User: The target is a TfoX N-terminal domain-containing protein from Micrococcaceae.

Target sequence: MDLDGGPAVGHDAAMEKRESSAAAVAAFEDLGTDLLDAGVVTGQMFGARSLLLDKKAIACLNGDTVAFKLGRDNPGHERALALPGAVLFDPSGMGRPFKDWVEVPLAAAGEWPALADAALANARQ

Starting minibinder: SEELRKALELAKKVEDPEIKKAFKAYLEYRAFKTAEEVAQKVDSILEKQGRESDSLERRVAWSIYGYIANNEN

A model of the two together, with the target as the first chain:
Amino acid sequence: MDLDGGPAVGHDAAMEKRESSAAAVAAFEDLGTDLLDAGVVTGQMFGARSLLLDKKAIACLNGDTVAFKLGRDNPGHERALALPGAVLFDPSGMGRPFKDWVEVPLAAAGEWPALADAALANARQ
Amino acid sequence: SEELRKALELAKKVEDPEIKKAFKAYLEYRAFKTAEEVAQKVDSILEKQGRESDSLERRVAWSIYGYIANNEN
Repeated sequence: MDLDGGPAVGHDAAMEKRESSAAAVAAFEDLGTDLLDAGVVTGQMFGARSLLLDKKAIACLNGDTVAFKLGRDNPGHERALALPGAVLFDPSGMGRPFKDWVEVPLAAAGEWPALADAALANARQ
Repeated sequence: SEELRKALELAKKVEDPEIKKAFKAYLEYRAFKTAEEVAQKVDSILEKQGRESDSLERRVAWSIYGYIANNEN
């Protein structure tokens, strides 16, 4: 119990029955609007509200976090993981996080625009 | 591997025959080249059926995607 603050792994990583707050939805939609001219559109990945480039998800909304597909070997990935509350994305809830995706909470939403740009850059490599 | 075995165990709980068939075909025949191809195919099926994002089928889809994506290259 006293070790609840162990290594930064998502507490409730499952996508199961997580509702997004109005603030999270609005901020996520702003990301999509800001990237329309880059060819990014809104859509879904397995039912999760997502930003897509060429039908491939680069970001997903998960409750009050956004998971960004940053690429495990990119510097932006390491920097994102250092943000408060950031963890690797584990939407199945099986304790097997996705190596390329970093979840960043709404409390750090000021970082979301730059992270979306980084995810877009990763997708274009 | 243990990750694939766990995903297969979860997939056994999927009752929708179209979704189960898609997962089985991928796992047995390697019909898809990348995790993104799996995502597009499975999402197409899920969208037609109107499944909720938190359904068992969607969780299984995430698990299979993650296994493939983590082990690409």

Advisor: All structures and binding changes here come from computed predictions for each variant, not from measurements.

User: What does K6A+E47Q+N70D do to the binder in the first round?

Advisor: Binder Lys6 lies against the target's like-charged Arg96, and Glu47 grazes target Gln44. Binder Asn70 hydrogen-bonds to target Arg72 and the backbone of Pro97 and Lys99. The edits are predicted to be very damaging, so the start remains the incumbent. No reliable pose emerges. Losing the amide's hydrogen-bond donor at 70 may contribute, but no edit is isolated.

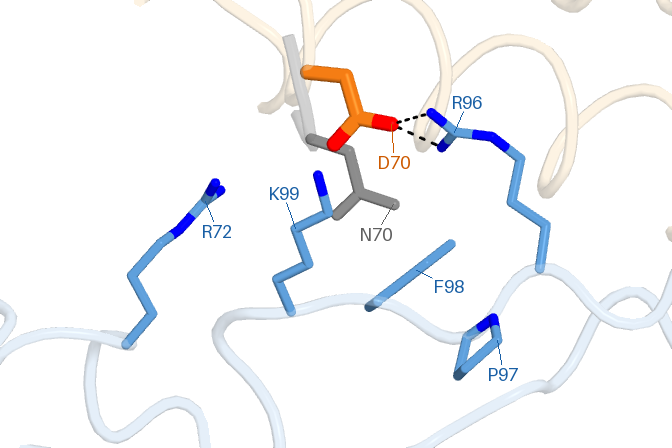
N70D, with the old side chain gray and the new one orange, near target Arg72, Pro97 and Lys99 in blue. Throughout, dashed lines are the polar contacts of just the one model drawn; a bond that most other predictions lack is treated as absent in the text.

User: What about R58I+R59N?

Advisor: Binder Arg58 rests on target Phe46 and Gly47, and Arg59 on target Ser92. The variant ranks far worse and is dropped. Its placement is too uncertain for contacts to explain why.

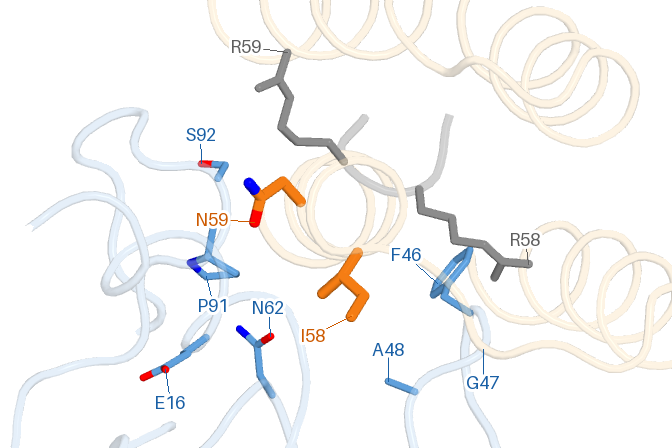
R58I and R59N near target Phe46, Gly47 and Ser92.

User: And S53I+R58L+R59Y?

Advisor: The same arginines change, along with binder Ser53, which touches target Gly47. This is predicted to be tolerated, with no gain, so the incumbent stays. Binder Ile53 and Leu58 both meet target Lys17 and Phe46, while Tyr59 reaches target Ser92 and Met94. These contacts may offset a lost salt bridge to target Lys69, and neither arginine appears essential.

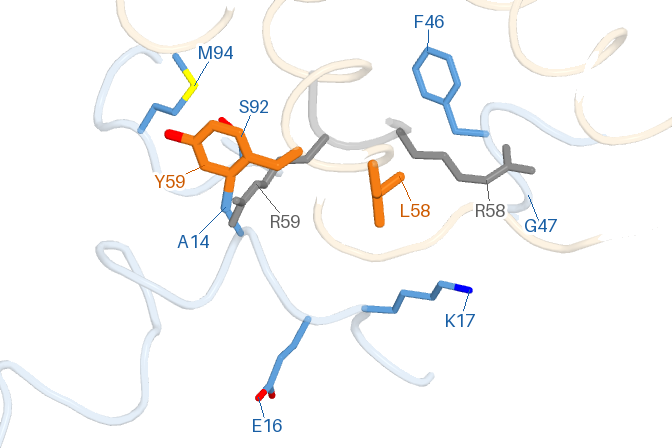
R58L and R59Y with target Lys17, Phe46, Ser92 and Met94.

User: How does R58F+R59N fare?

Advisor: Again the arginines beside target Phe46, Gly47 and Ser92 are replaced. The modelled interaction gets weaker, and the pair is discarded. The pose shifts, putting binder Phe58 against target Ala48 and Asn62, while Asn59 only brushes target Pro91. Both variants with Asn59 lose ground, hinting that a short polar side chain fits poorly there.

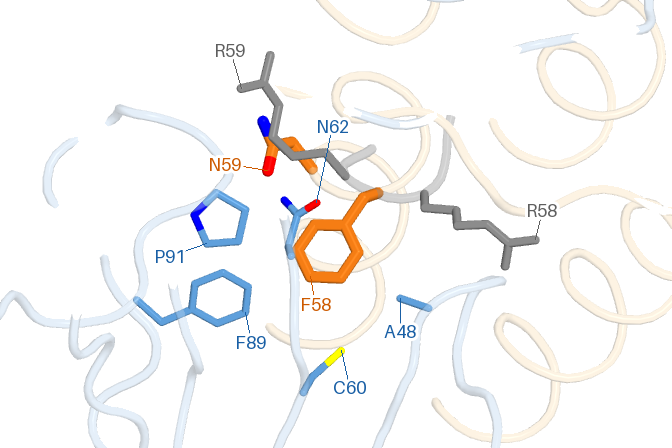
R58F and R59N near target Ala48, Asn62 and Pro91, with the old binder laid onto the new pose.

User: What comes of Y65R+A69P?

Advisor: Binder Tyr65 nestles among target Met45, Phe46 and Phe98 and hydrogen-bonds to Trp101. The backbone of binder Ala69 hydrogen-bonds to target Arg72. The variant ranks far worse and is set aside. It has no dependable pose, but a charge in a hydrophobic patch and a proline in a helix are both plausible causes.

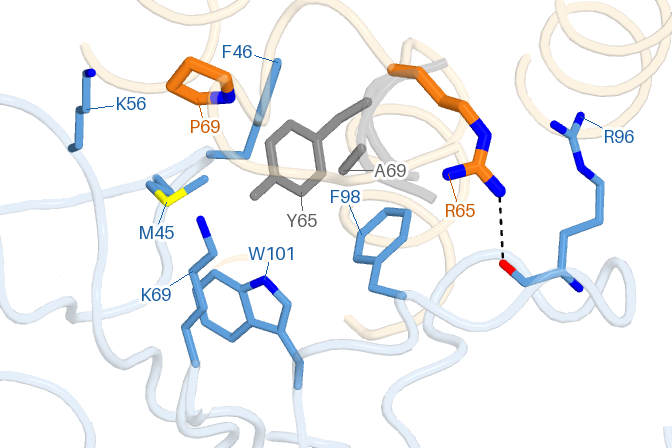
Y65R and A69P with target Met45, Phe46, Phe98 and Trp101.

User: What happens with E36D+R59K?

Advisor: Binder Glu36 touches target Lys56 and forms a salt bridge with Lys69, while binder Arg59 sits on target Ser92. The pair ranks better and becomes the incumbent. Binder Asp36 keeps both contacts, and Lys59 lightly touches target Met15 and Ser92. Both charges are preserved, and the contacts do not explain the gain.

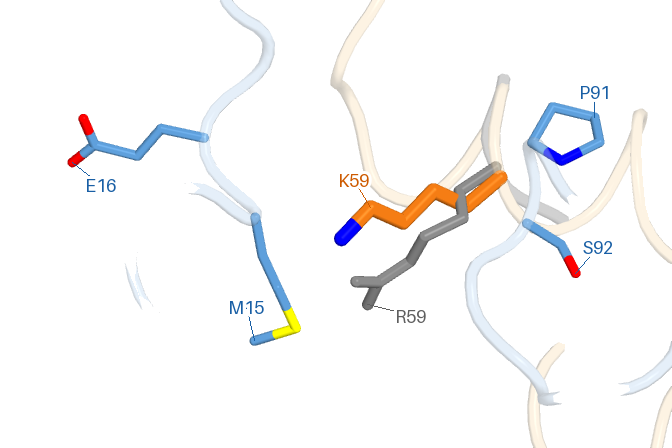
R59K near target Met15 and Ser92.

User: What is the effect of K6E+S53P?

Advisor: In the incumbent, binder Lys6 grazes target Met94, and binder Ser53 rests on target Gly47. The modelled interaction gets much stronger, and both edits carry forward. Binder Glu6 lies against target Met94 and forms a salt bridge with Arg96, while binder Pro53 covers target Phe46 and Gly47. A complementary charge and a stiffer loop could each help, though their shares cannot be separated.

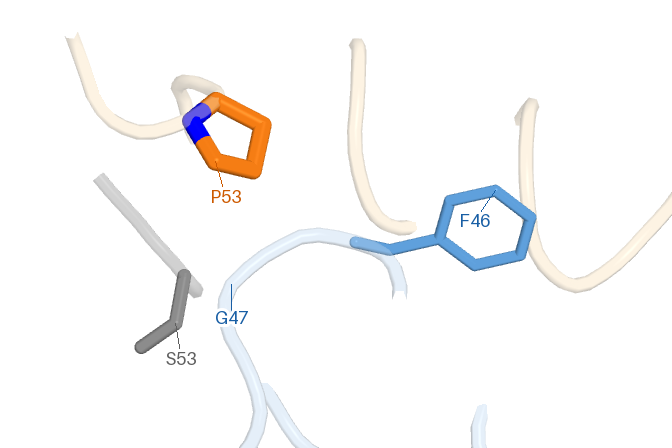
S53P beside target Phe46 and Gly47, with the old binder laid onto the new pose.

User: How about L10V+D36W?

Advisor: Binder Leu10 leans on target Met94, and binder Asp36 engages target Lys56 and Lys69. The edits are predicted to be very damaging and are not kept. The shorter Val10 loses steady contact. Binder Trp36 still meets target Lys56 but cannot form the salt bridge to Lys69. Either loss could account for the drop.

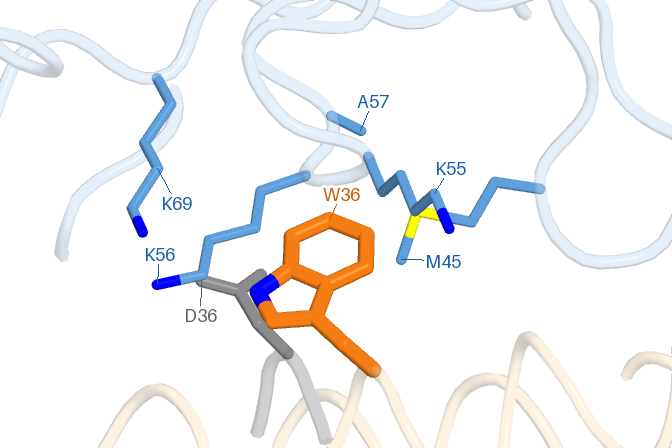
D36W near target Lys56 and Lys69.

User: What does E52G+N70D do?

Advisor: Binder Glu52 hydrogen-bonds to target Gln44, and binder Asn70 to target Arg72, Pro97 and Lys99. This ranks far worse, so the incumbent holds. Binder Gly52 has no lasting contact. Asp70 gains a salt bridge with target Arg72, but loses the bond to the Pro97 backbone and sits near the target's like-charged Asp100. Both Asp70 variants fall sharply, suggesting that the amide suits this spot, although neither tests it alone.

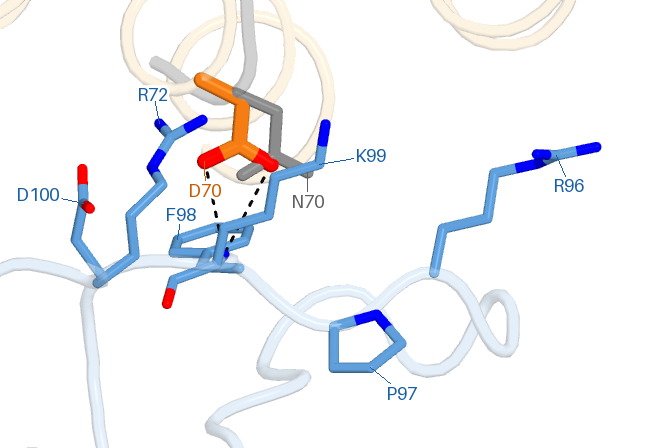
N70D with target Arg72, Pro97, Lys99 and Asp100.

User: And E6N+E52W?

Advisor: Binder Glu6 touches target Met94 and pairs with Arg96, while binder Glu52 bonds to target Gln44. The modelled interaction gets much weaker, and the pair is dropped. Neutral Asn6 only skims target Arg96. Binder Trp52 takes over the contacts that Pro53 had with target Phe46 and Gly47. The lost salt bridge and the rearranged loop may both matter.

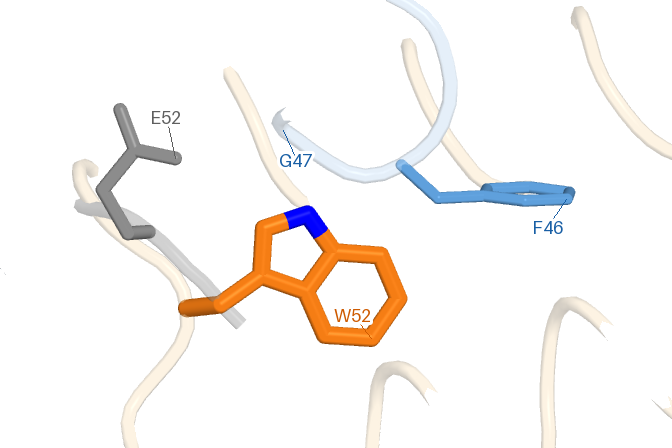
E52W beside target Phe46 and Gly47, with the old binder laid onto the new pose.

User: How does S55P+S63A compare?

Advisor: Binder Ser55 rests on target Glu16, and binder Ser63 brushes target Ser92 and Met94. The pair is predicted to be advantageous and joins the incumbent. Pro55 makes no steady contact, and Ala63 keeps the same light ones. Elsewhere, binder Glu52 and Arg58 engage target Lys17, and binder Lys59 hydrogen-bonds to the target's Ser92 backbone, while some other contacts go. The benefit may therefore be indirect.

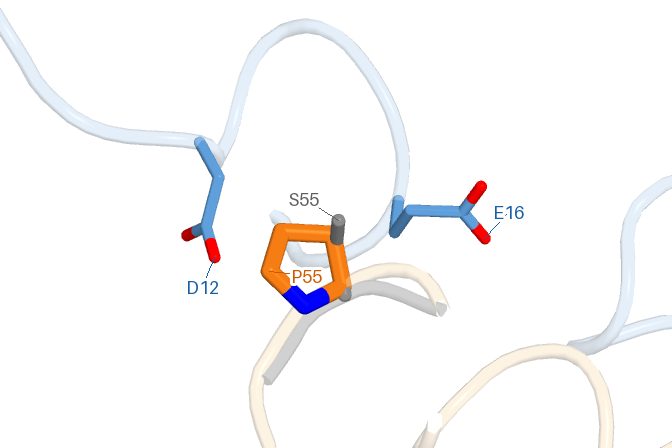
S55P near target Asp12 and Glu16.

User: What about E2A+P53Q?

Advisor: Binder Glu2 grazes target Arg96, and binder Pro53 lies on target Phe46 and Gly47. The variant ranks far worse and is discarded. Ala2 still grazes Arg96, while Gln53 trades the packing for a hydrogen bond to the Gly47 backbone. Binder Glu3 and Glu52 also lose their salt bridges to target Arg96 and Lys17. A looser loop is one possible cause.

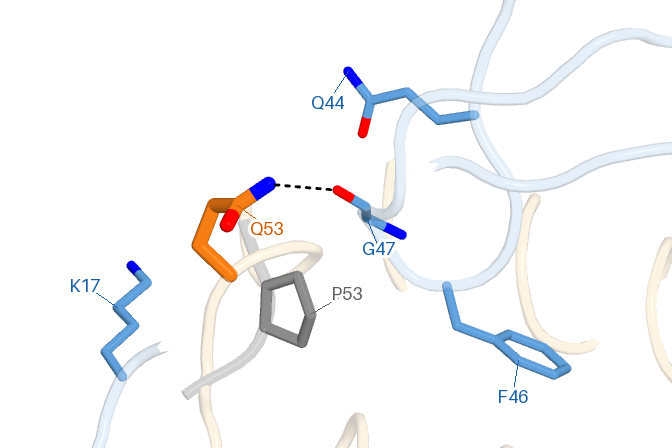
P53Q with target Lys17, Phe46 and Gly47.

User: What happens with A7I+K24M+V38F?

Advisor: None of these three binder residues has a steady contact with the target. The modelled interaction gets stronger, and all three edits are kept. Binder Phe38 reaches target Phe46, binder Ile7 just touches target Met94, and binder Met24 stays out of contact. Extra aromatic packing is a plausible reason, though it is not isolated.

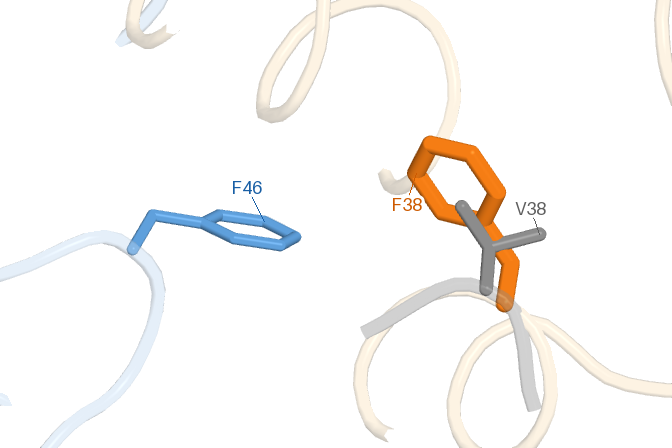
V38F beside target Phe46.

User: And P55S+I68L?

Advisor: Binder Pro55 now rests on target Met15, while binder Ile68 has no lasting contact. The pair ranks about the same, so the incumbent stays. Neither Ser55 nor Leu68 holds a target contact. Restoring serine at no evident cost suggests that proline is not essential at 55.

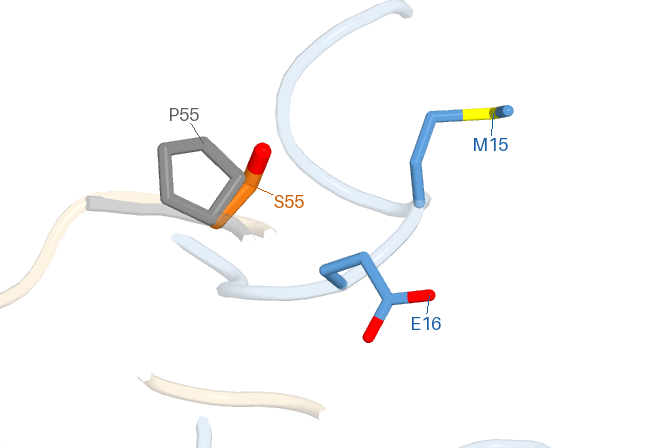
P55S near target Met15 and Glu16.

User: How does V42I+Y65I fare?

Advisor: Binder Val42 touches target Phe46, and binder Tyr65 spans target Met45, Phe46, Phe98 and Trp101. The edits are predicted to be damaging and are dropped. Ile42 still meets Phe46, but Ile65 reaches only Phe46 and Phe98. Binder Phe38 and Ala39 lose target Phe46, and binder Asp36 loses its salt bridge. Isoleucine may underfill the ring's space at 65 or crowd its neighbors at 42.

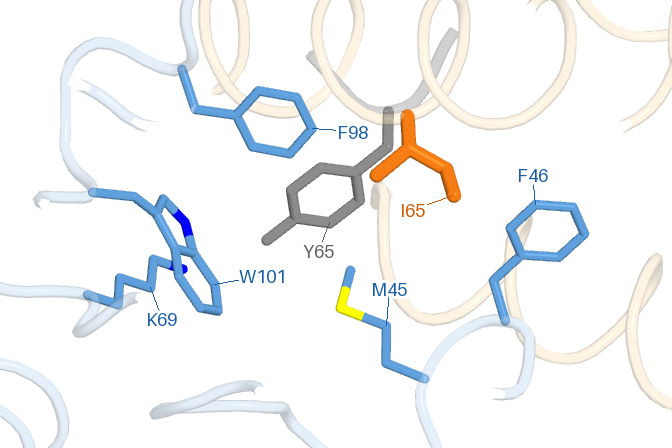
Y65I with target Met45, Phe46, Phe98 and Trp101.

User: What does E3P+Q40E+D43N do?

Advisor: Binder Glu3 pairs with target Arg96, while binder Gln40 and Asp43 hydrogen-bond to the target backbone at Lys55 and Phe46, respectively. The set is predicted to be tolerated, without displacing the incumbent. Pro3 and Glu40 still touch their partners but lose the polar bonds, and Asn43 keeps its hydrogen bond. New packing of binder Glu6 on target Met94 and binder Ala39 on target Met45 may compensate.

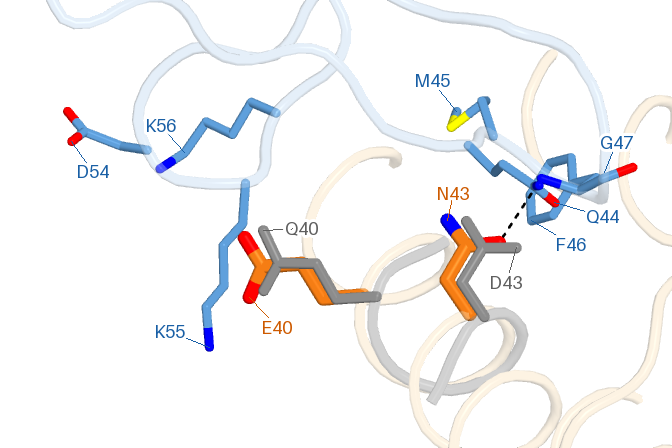
D43N and Q40E near target Met45, Phe46 and Lys55.

User: Which design ranks best overall?

Advisor: It is the incumbent carrying K6E+A7I+K24M+E36D+V38F+S53P+S55P+R59K+S63A, which ranks far better than the start and has a confidently predicted interface.

Final sequence: SEELREILELAKKVEDPEIKKAFMAYLEYRAFKTADEFAQKVDSILEKQGREPDPLERKVAWAIYGYIANNEN

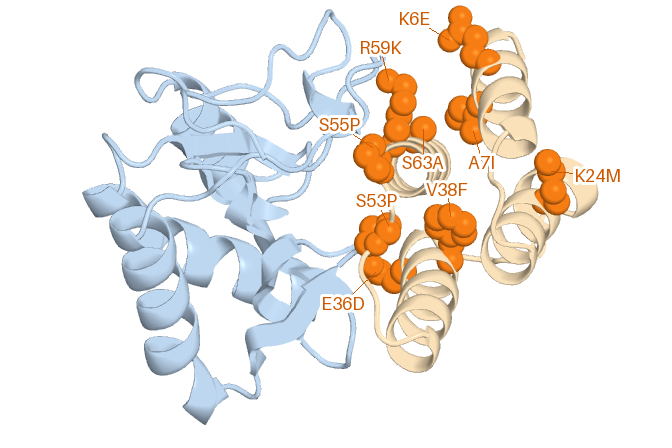
The final complex, with the target pale blue, the binder pale orange and side chains that differ from the start as orange spheres.

User: What does this target want from a binder?

Advisor: The predictions favor a hydrophobic cradle around target Phe46, formed by binder Phe38, Ala39, Val42, Pro53, Ala61, Trp62 and Tyr65. The rings at 62 and 65 also cover target Met45 and Phe98, although Trp62 is never varied. Around this core, they favor acids at binder positions 6, 36 and 52, facing target Arg96, Lys69 and Lys17, respectively. They also favor hydrogen bonds to the target backbone from Asp or Asn at 43 and Asn at 70, and a long side chain at 59.

Variants rank worse when they remove those acids, replace Tyr65, or carry Gln53, Asn59 or Asp70, so these are the binder changes to avoid. Because every round combines edits, each single-position preference remains an inference.